Scientist: The starting design is a nanobody against a DUF488 family protein from Phycisphaerae.

The target sequence is: MIKVKHLMDALEPDDGQRLWVEAVGLARDLREWCKVDHVLSHLGPSANLTDWFEKHPDGYDYFRTRYHEALAKSPYKVALQHLAKAAIDENFTLLHTGDDPSQNAASALHEFLSELRAWSPKQEG

The nanobody sequence is: QVQLVESGGGLVQPGGSLRLSCVASGFTISDYNMNWFRQAPGKEREFVAGVRSRDGATYYADSVKGRFTVSRDDAKNTVYLQMNSLKPEDTGVYYCKRMSSSSGPPLWGQGTQVTVSS

This is the structural model for those sequences.
Amino acid sequence: MIKVKHLMDALEPDDGQRLWVEAVGLARDLREWCKVDHVLSHLGPSANLTDWFEKHPDGYDYFRTRYHEALAKSPYKVALQHLAKAAIDENFTLLHTGDDPSQNAASALHEFLSELRAWSPKQEG
Amino acid sequence: QVQLVESGGGLVQPGGSLRLSCVASGFTISDYNMNWFRQAPGKEREFVAGVRSRDGATYYADSVKGRFTVSRDDAKNTVYLQMNSLKPEDTGVYYCKRMSSSSGPPLWGQGTQVTVSS
């Protein structure tokens, strides 16, 4: 199962591995205070796209589309496929600091991972 | 029934101090992570300081470390933000937020204005 939560939301037993997924890094003491298991800032949207979305909060559809395009071309796509498969049997939580619980980088990544699982490569290639 | 009400904002000179209060009604604040956020005009809200449920461990944004102190008074069901050595960059609307948990959804206060004159 993959959940999306605000970084500062309460820790829950079923959070599983807690993954920071925005391009901005986390200070060590914040990572420790929030019990972040992995900082995956390299999966986050670009600085330019992040800045654009901050100035256009009603533009989530454009933000999501551009972010998904970048993820699809990313050298990390195979790692994302592995995460999507692992989430069948393990819990993961994607963490963000956006104001909107449904329109943020972590929610966009969650949607991308859900699409990867639905399109799992067939054996015949 | 459940709400957060901030108070204590105002106009202050650089180098001055303010103490913000966030009074909670309809729930017990020590059961939740309680955070302060602020929003300057034309910018998104940013995290300022937080106090963790139960153990009361605190955390601060780098921009306010050493100047701001967050605390919780369980008897008064209130969170405080003591702001010292204020700068013009601290100007904005300060919001108290109850963070989401398995016990309940997130809750924002209405905010209190802090203005630090240059």
């Amino acid at each position: 199962m993959i959940k999306v939560k605000h970084l500062m939301d309460a820790l829950e037993p079923d959070d599983g591995q807690r993954l920071w997924v925005e391009a901005v890094g986390l200070a060590r003491d914040l990572r420790e205070w929030c019990k972040v298991d992995h900082v995956l800032s390299h999966l986050g949207p670009s600085a330019n796209l992040t800045d654009w979305f901050e100035k256009h909060p009603d533009g989530y559809d454009y933000f999501r589309t551009r972010y998904h395009e970048a993820l699809a071309k990313s050298p990390y796509k195979v790692a994302l496929q592995h995460l999507a498969k692992a989430a069948i049997d393990e819990n993961f939580t994607l963490l963000h600091t956006g104001d909107d619980p449904s329109q943020n980088a972590a929610s966009a990544l969650h949607e991308f991972l859900s699409e990867l699982r639905a399109w799992s490569p067939k054996q015949e290639g | 029934q459940v709400q957060l009400v901030e108070s204590g904002g105002g106009l202050v000179q650089p180098g001055g101090s303010l103490r913000l209060s966030c009074v909670a009604s309809g729930f017990t604040i020590s059961d939740y992570n309680m955070n302060w956020f602020r929003q300057a005009p034309g910018k998104e809200r940013e995290f300022v300081a937080g106090v963790r449920s139960r153990d009361g461990a605190t955390y601060y944004a780098d921009s306010v470390k050493g100047r701001f102190t967050v605390s919780r008074d369980d008897a008064k069901n209130t969170v405080y933000l003591q702001m010292n050595s204020l700068k013009p960059e601290d100007t904005g609307v300060y919001y108290c937020k109850r963070m989401s948990s398995s016990s309940g959804p997130p809750l924002w206060g209405q905010g209190t204005q802090v203005t630090v004159s240059s």

Numbering sequentially along each chain, how does it sit?

Colleague: All structures and outcomes here are computed, not measured. The binder's CDR3 follows a target loop: Met99 rests against the target's His6 and Met8, Ser100 hydrogen-bonds to its Asp9 and Ala10, and Ser102 to its Glu12. Asn33 in CDR1 and framework Phe47 also meet the target's Met8. In CDR2, Arg52, Ala57 and Tyr59 surround the target's helical Trp33, while framework Lys65 forms a salt bridge with its Asp29.

Scientist: Does Ser100→Lys in the binder weaken or strengthen binding?

Colleague: It is predicted to weaken it. Ser100 holds the target's Asp9 and Ala10 through its backbone, whereas the mutant has no reliable placement. Lysine might seem suited to aspartate, but perhaps its long side chain lacks room.

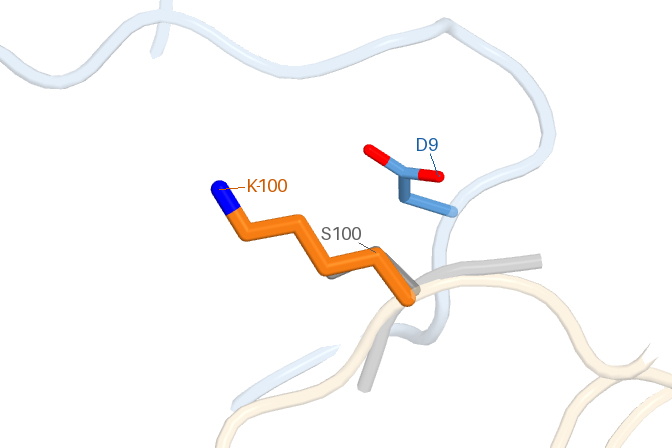
Ser100→Lys beside the target's Asp9, with the old side chain gray, the new one orange and target residues blue. Here and below, any dashes link polar atoms that lie close in one sampled model; only those that persist from model to model count as bonds in the text.

Scientist: Do Asn33→Ser, Tyr59→Trp and Ser101→Arg together disrupt association?

Colleague: Yes, the prediction is poorer, and the docking uncertain. Shortening Asn33 may cost its hydrogen bond to the target's Met8 backbone, and tryptophan may crowd the helix that Tyr59 covers. No single replacement can be blamed.

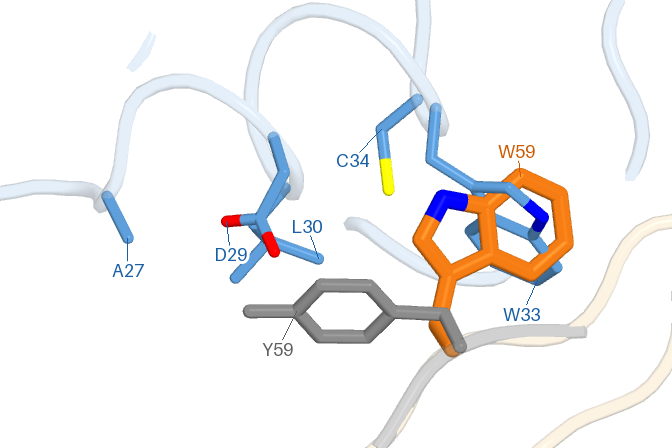
Tyr59→Trp near the target's Asp29, Leu30 and Trp33, overlaid on the parent's pose.

Scientist: After Met99→Asn and Ser101→Asn, how well does it bind?

Colleague: Probably less well, and no dependable pose emerges. Ser101 only grazes the target, but Met99 covers its His6 and Met8, so losing that nonpolar side chain is a plausible cause.

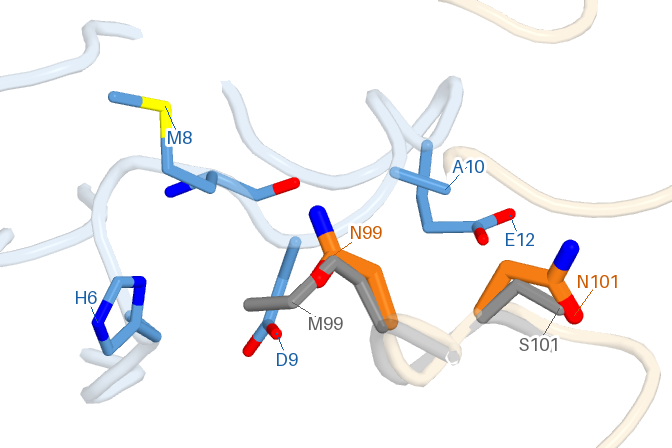
Met99→Asn and Ser101→Asn near the target's His6, Met8 and Ala10, overlaid on the parent's pose.

Scientist: With Ser100→Ala and Ser101→Gln, would it hold on more firmly?

Colleague: No, less firmly, by prediction. Alanine could in principle keep serine's backbone bonds to the target's Asp9 and Ala10, but the mutant's placement is too uncertain to show what changes.

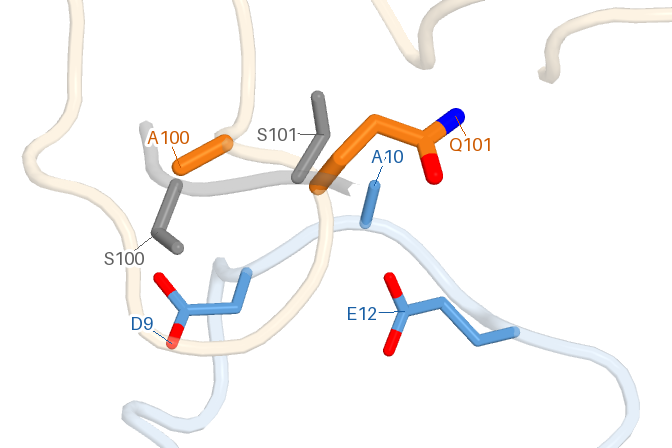
Ser100→Ala and Ser101→Gln beside the target's Asp9, Ala10 and Glu12.

Scientist: Do Asn33→Phe, Gly50→Ser and Ala57→Trp compromise recognition?

Colleague: Yes, predicted recognition suffers, again without a trustworthy pose. Phenylalanine cannot make asparagine's side-chain hydrogen bond, and all three replacements add bulk near the target's Met8 or Trp33, possibly too much.

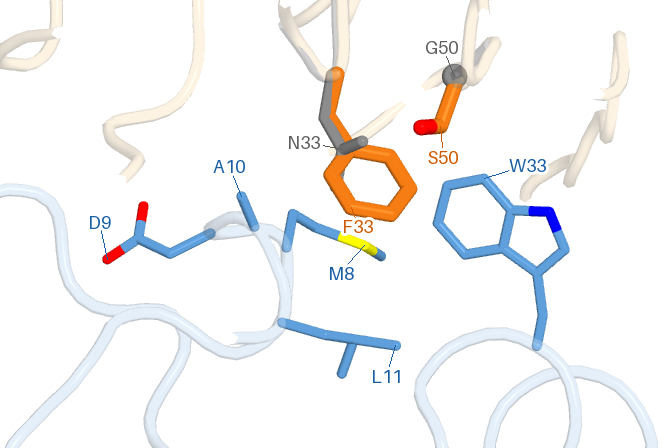
Asn33→Phe and Gly50→Ser near the target's Met8 and Trp33, overlaid on the parent's pose.

Scientist: Do Tyr59→Met and Ser100→Gly weaken or strengthen binding?

Colleague: They strengthen predicted binding greatly, and this mutant becomes the parent. Met59 lies against the target's Asp29, Leu30 and Trp33, as tyrosine does. Gly100 gives up serine's packing on the target's Asp9 but keeps both backbone bonds. Flexible methionine may fit the helix better, or glycine may let the loops settle together; their contributions cannot be separated.

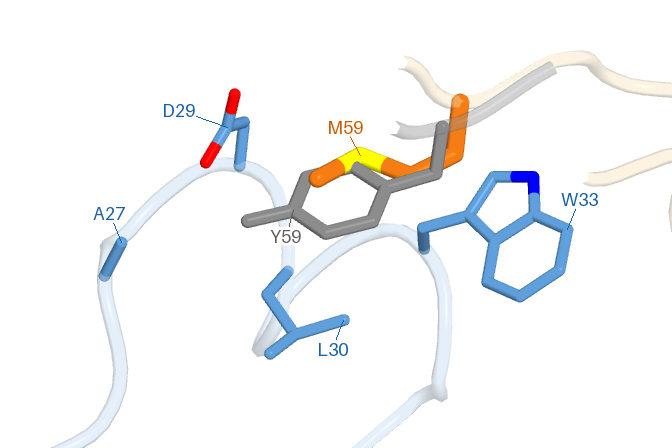
Tyr59→Met beside the target's Asp29, Leu30 and Trp33.

Scientist: Does Asn33→Gln disrupt association?

Colleague: Yes, modelled association is worse. The longer side chain packs against the target's Met8 and Trp33 but loses the hydrogen bond to the Met8 backbone. The binder's Ser102 also loses packing on the target's Glu12. The added reach seems not to suit these surroundings.

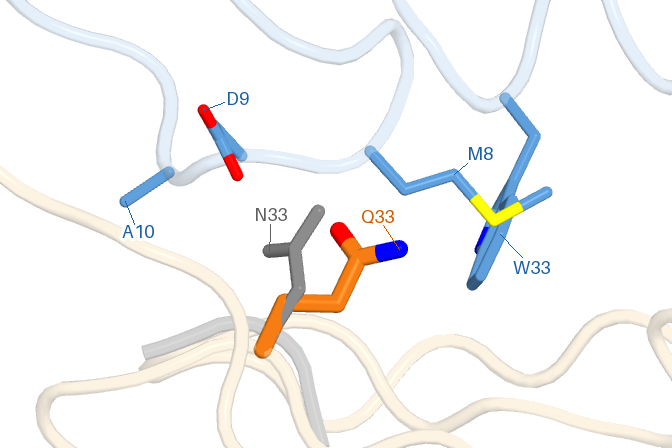
Asn33→Gln beside the target's Met8 and Trp33.

Scientist: After Tyr32→Phe and Ser101→Gly, how well does it bind?

Colleague: Probably less well. Both positions merely brush the target's Ala10 before and after, as 101 does its Glu12, so the contacts don't explain the decline.

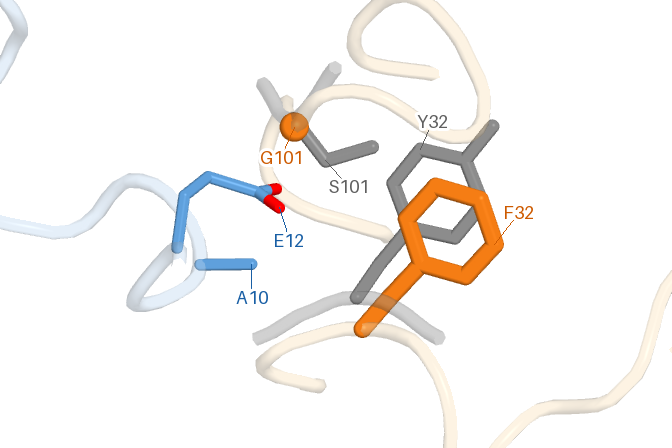
Ser101→Gly and Tyr32→Phe near the target's Ala10 and Glu12.

Scientist: Would Tyr32→Gly with Val51→Leu give a firmer hold?

Colleague: No, a much looser one is expected. Position 32 loses its faint contact with the target's Ala10, while 51 still skims its Trp33. Elsewhere, the binder's Ala57 loses its backbone bond to that tryptophan, and its Ser102 loses packing on the target's Glu12. The replaced residues may therefore support the loops' shape.

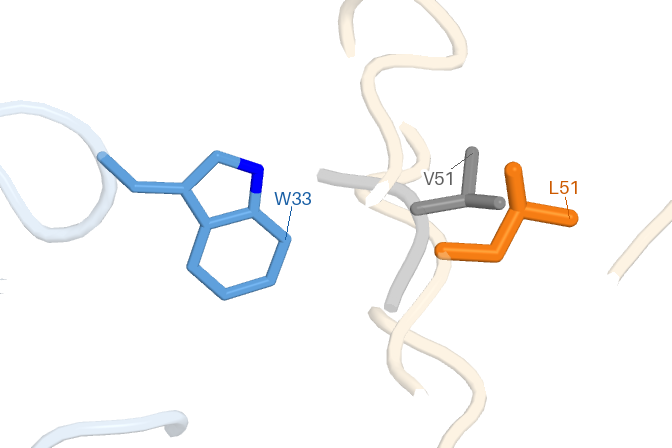
Val51→Leu near the target's Trp33.

Scientist: Does Ala57→Pro compromise recognition?

Colleague: Yes, in the prediction. Alanine's backbone hydrogen-bonds to the target's Trp33, whereas proline hardly reaches it. Proline restricts the backbone and lacks an amide hydrogen, either of which could cost that bond.

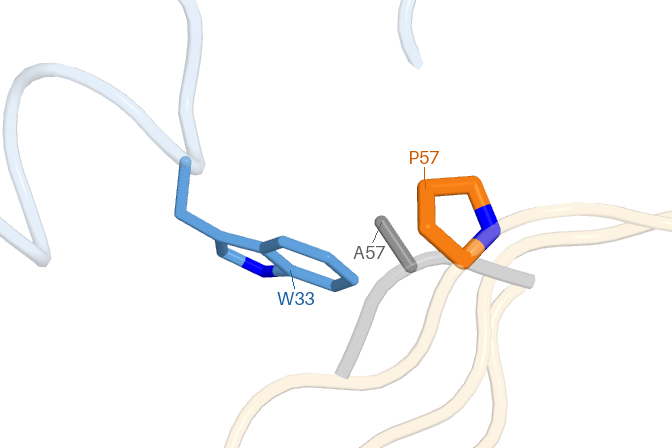
Ala57→Pro beside the target's Trp33.

Scientist: Do Arg52→Lys and Ala57→Val weaken or strengthen binding?

Colleague: They weaken predicted binding. Both positions keep their bonds to the target's Trp33, and 52 no longer puts positive charge near its Lys35. The binder's Glu44 now approaches the target's Glu54, a possible repulsion, but the contacts give no clear explanation.

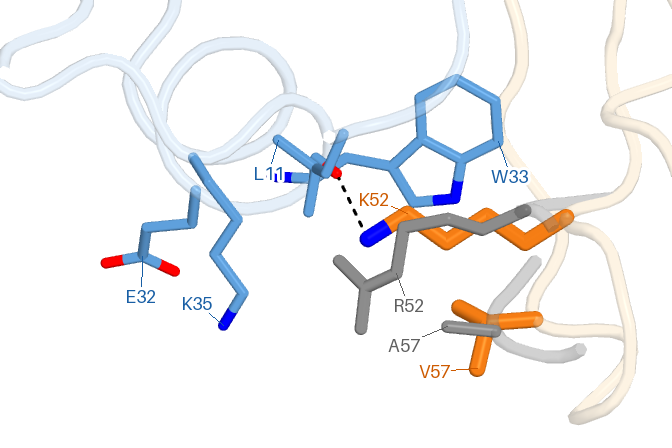
Arg52→Lys and Ala57→Val near the target's Trp33 and Lys35.

Scientist: Do Val51→Tyr, Ala57→Ile and Gly100→Arg disrupt association?

Colleague: Yes, severely in the prediction, leaving no credible pose. All three enlarge residues, including two whose backbones bond to the target. Crowding at 100 would fit the earlier lysine result, though it isn't isolated here.

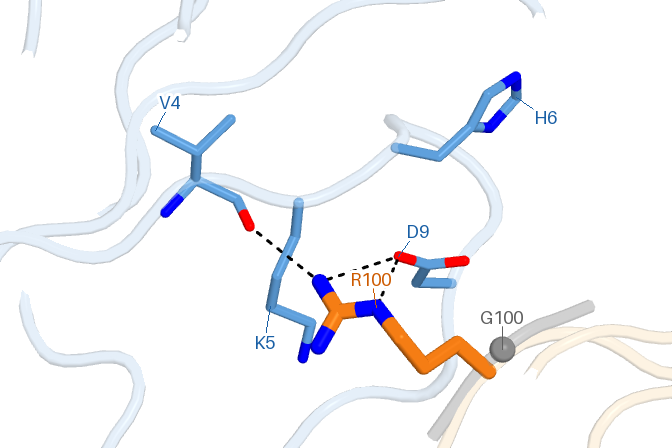
Gly100→Arg near the target's His6 and Asp9.

Scientist: After Ala57→Ser, how well does it bind?

Colleague: Probably better, and this mutant becomes the parent. The hydrogen bond to the target's Trp33 now comes from the serine side chain instead of the backbone. The binder's Asn35 gains packing on the target's Met8, and its Arg52 no longer sits close to the target's Lys35. A small hydroxyl seems to add a bonding option without crowding.

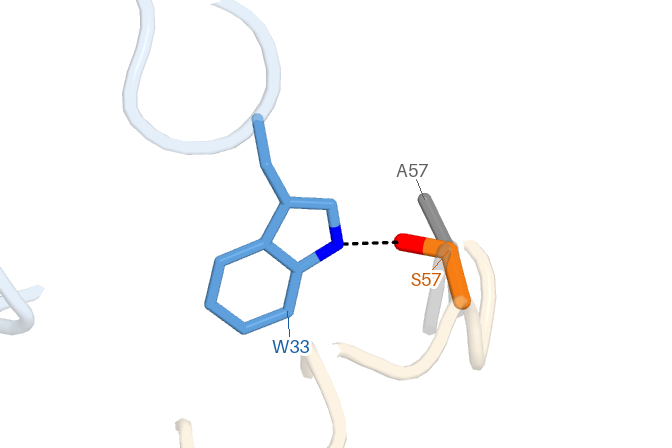
Ala57→Ser beside the target's Trp33.

Scientist: On this parent, would Asn33→Gln give a firmer hold?

Colleague: No, the predicted hold is far weaker. Glutamine keeps the bond to the target's Met8 backbone this time and packs against its Met8 and Trp33, while the binder's Asn35 loses contact with Met8. A missing hydrogen bond therefore cannot explain both glutamine results; fit with neighbouring residues may matter more.

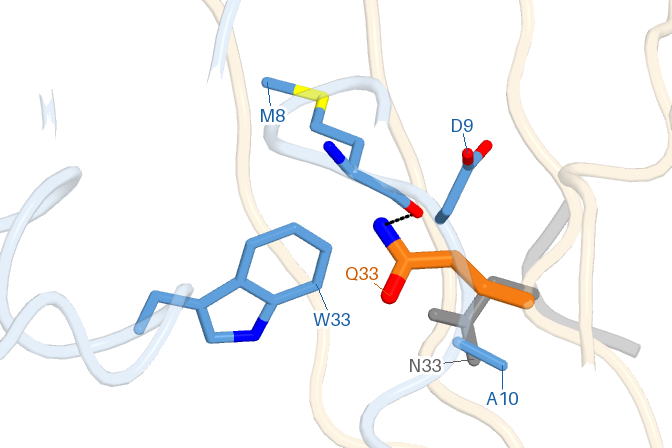
Asn33→Gln near the target's Met8, Asp9 and Trp33.

Scientist: Do Asn33→Ala, Arg52→Leu and Arg54→Phe compromise recognition?

Colleague: Yes, predicted recognition falls sharply, with no convincing placement. The parent's three side chains hydrogen-bond to the target backbone at Met8, Trp33 and Leu11, respectively. Their nonpolar replacements cannot, which probably contributes.

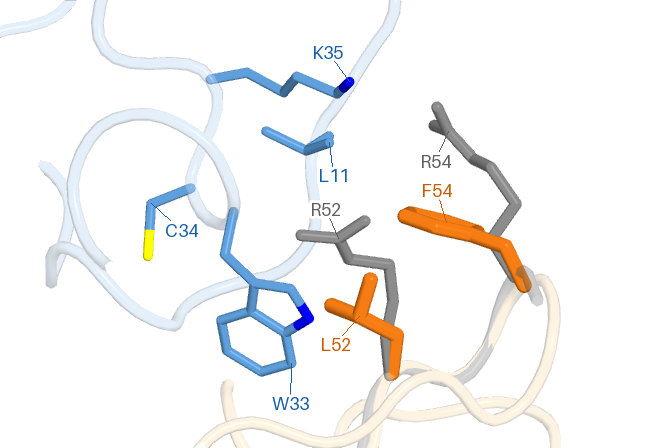
Arg54→Phe and Arg52→Leu near the target's Leu11 and Trp33, overlaid on the parent's pose.

Scientist: Does Ser102→Gly weaken or strengthen binding?

Colleague: It greatly weakens predicted binding. Serine bonds to the target's Glu12 through both backbone and hydroxyl; glycine keeps only the backbone bond. This lone replacement suggests the hydroxyl matters, though extra loop flexibility could also hurt.

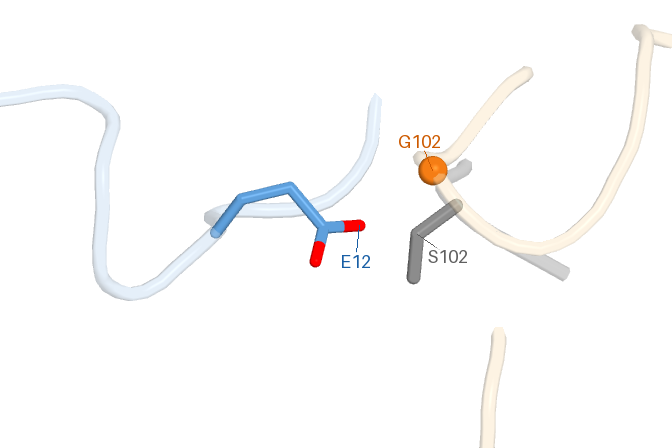
Ser102→Gly beside the target's Glu12.

Scientist: Do Asp31→Thr, Asn33→Gln and Arg52→Gln disrupt association?

Colleague: No, predicted association improves, and all three are kept. Thr31 just reaches the target's Ala10, where aspartate makes no lasting contact. Gln33 trades its hydrogen bond for packing on the target's Met8 and Trp33. Gln52 keeps arginine's contacts with that tryptophan and adds packing on the target's Leu11.

Nearby, the binder's Ser53 bonds to the target's Leu11 backbone, its Asp55 pairs with the target's Lys35, and its Phe47 shifts from the target's Met8 to Trp33. Smaller, neutral Gln52 may make room for Gln33 and ease the salt bridge, but no replacement earns the credit alone.

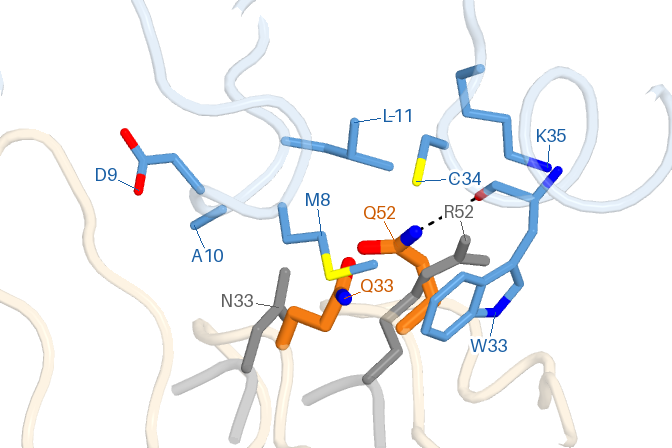
Arg52→Gln and Asn33→Gln among the target's Met8, Leu11, Trp33 and Lys35.

Scientist: Which design comes out best overall?

Colleague: That one, carrying Asp31→Thr, Asn33→Gln, Arg52→Gln, Ala57→Ser, Tyr59→Met and Ser100→Gly. It is predicted to bind far better than the start, with moderate confidence in the interface.

Its sequence is: QVQLVESGGGLVQPGGSLRLSCVASGFTISTYQMNWFRQAPGKEREFVAGVQSRDGSTMYADSVKGRFTVSRDDAKNTVYLQMNSLKPEDTGVYYCKRMGSSSGPPLWGQGTQVTVSS

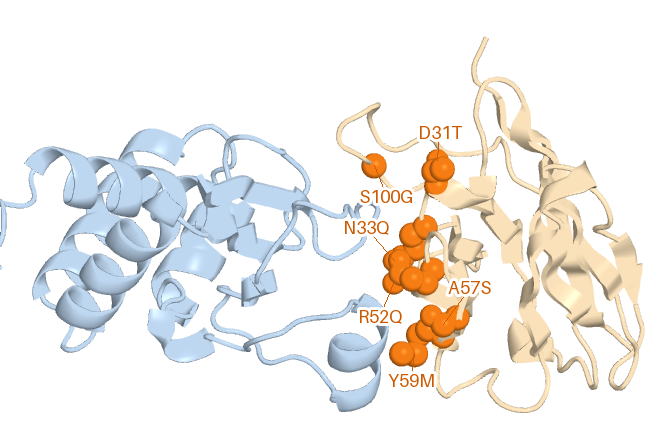
The final complex, with the target pale blue, the binder pale orange and side chains that differ from the start as orange spheres.

Scientist: What does this target want from a binder?

Colleague: The predictions favor enclosing the target's Trp33 while following its loop from Met8 to Glu12. Around the tryptophan, they favor flexible, nonpolar Met59, a polar side chain at 52 that can bond to the target backbone, and small Ser57, whose bond comes from its backbone in the final model. Along the loop, they favor Met99 against the target's Met8, tiny Gly100 making backbone bonds, and Ser102's hydroxyl for the target's Glu12. The binder's Asp55 and Lys65 supply charges opposite the target's Lys35 and Asp29.

They disfavor long side chains at 100, proline at 57, glycine at 102, and combinations that add bulk around the tryptophan or strip away hydrogen-bonding side chains. Gln33 is favored only alongside Thr31 and Gln52, so neighbouring positions are best judged together.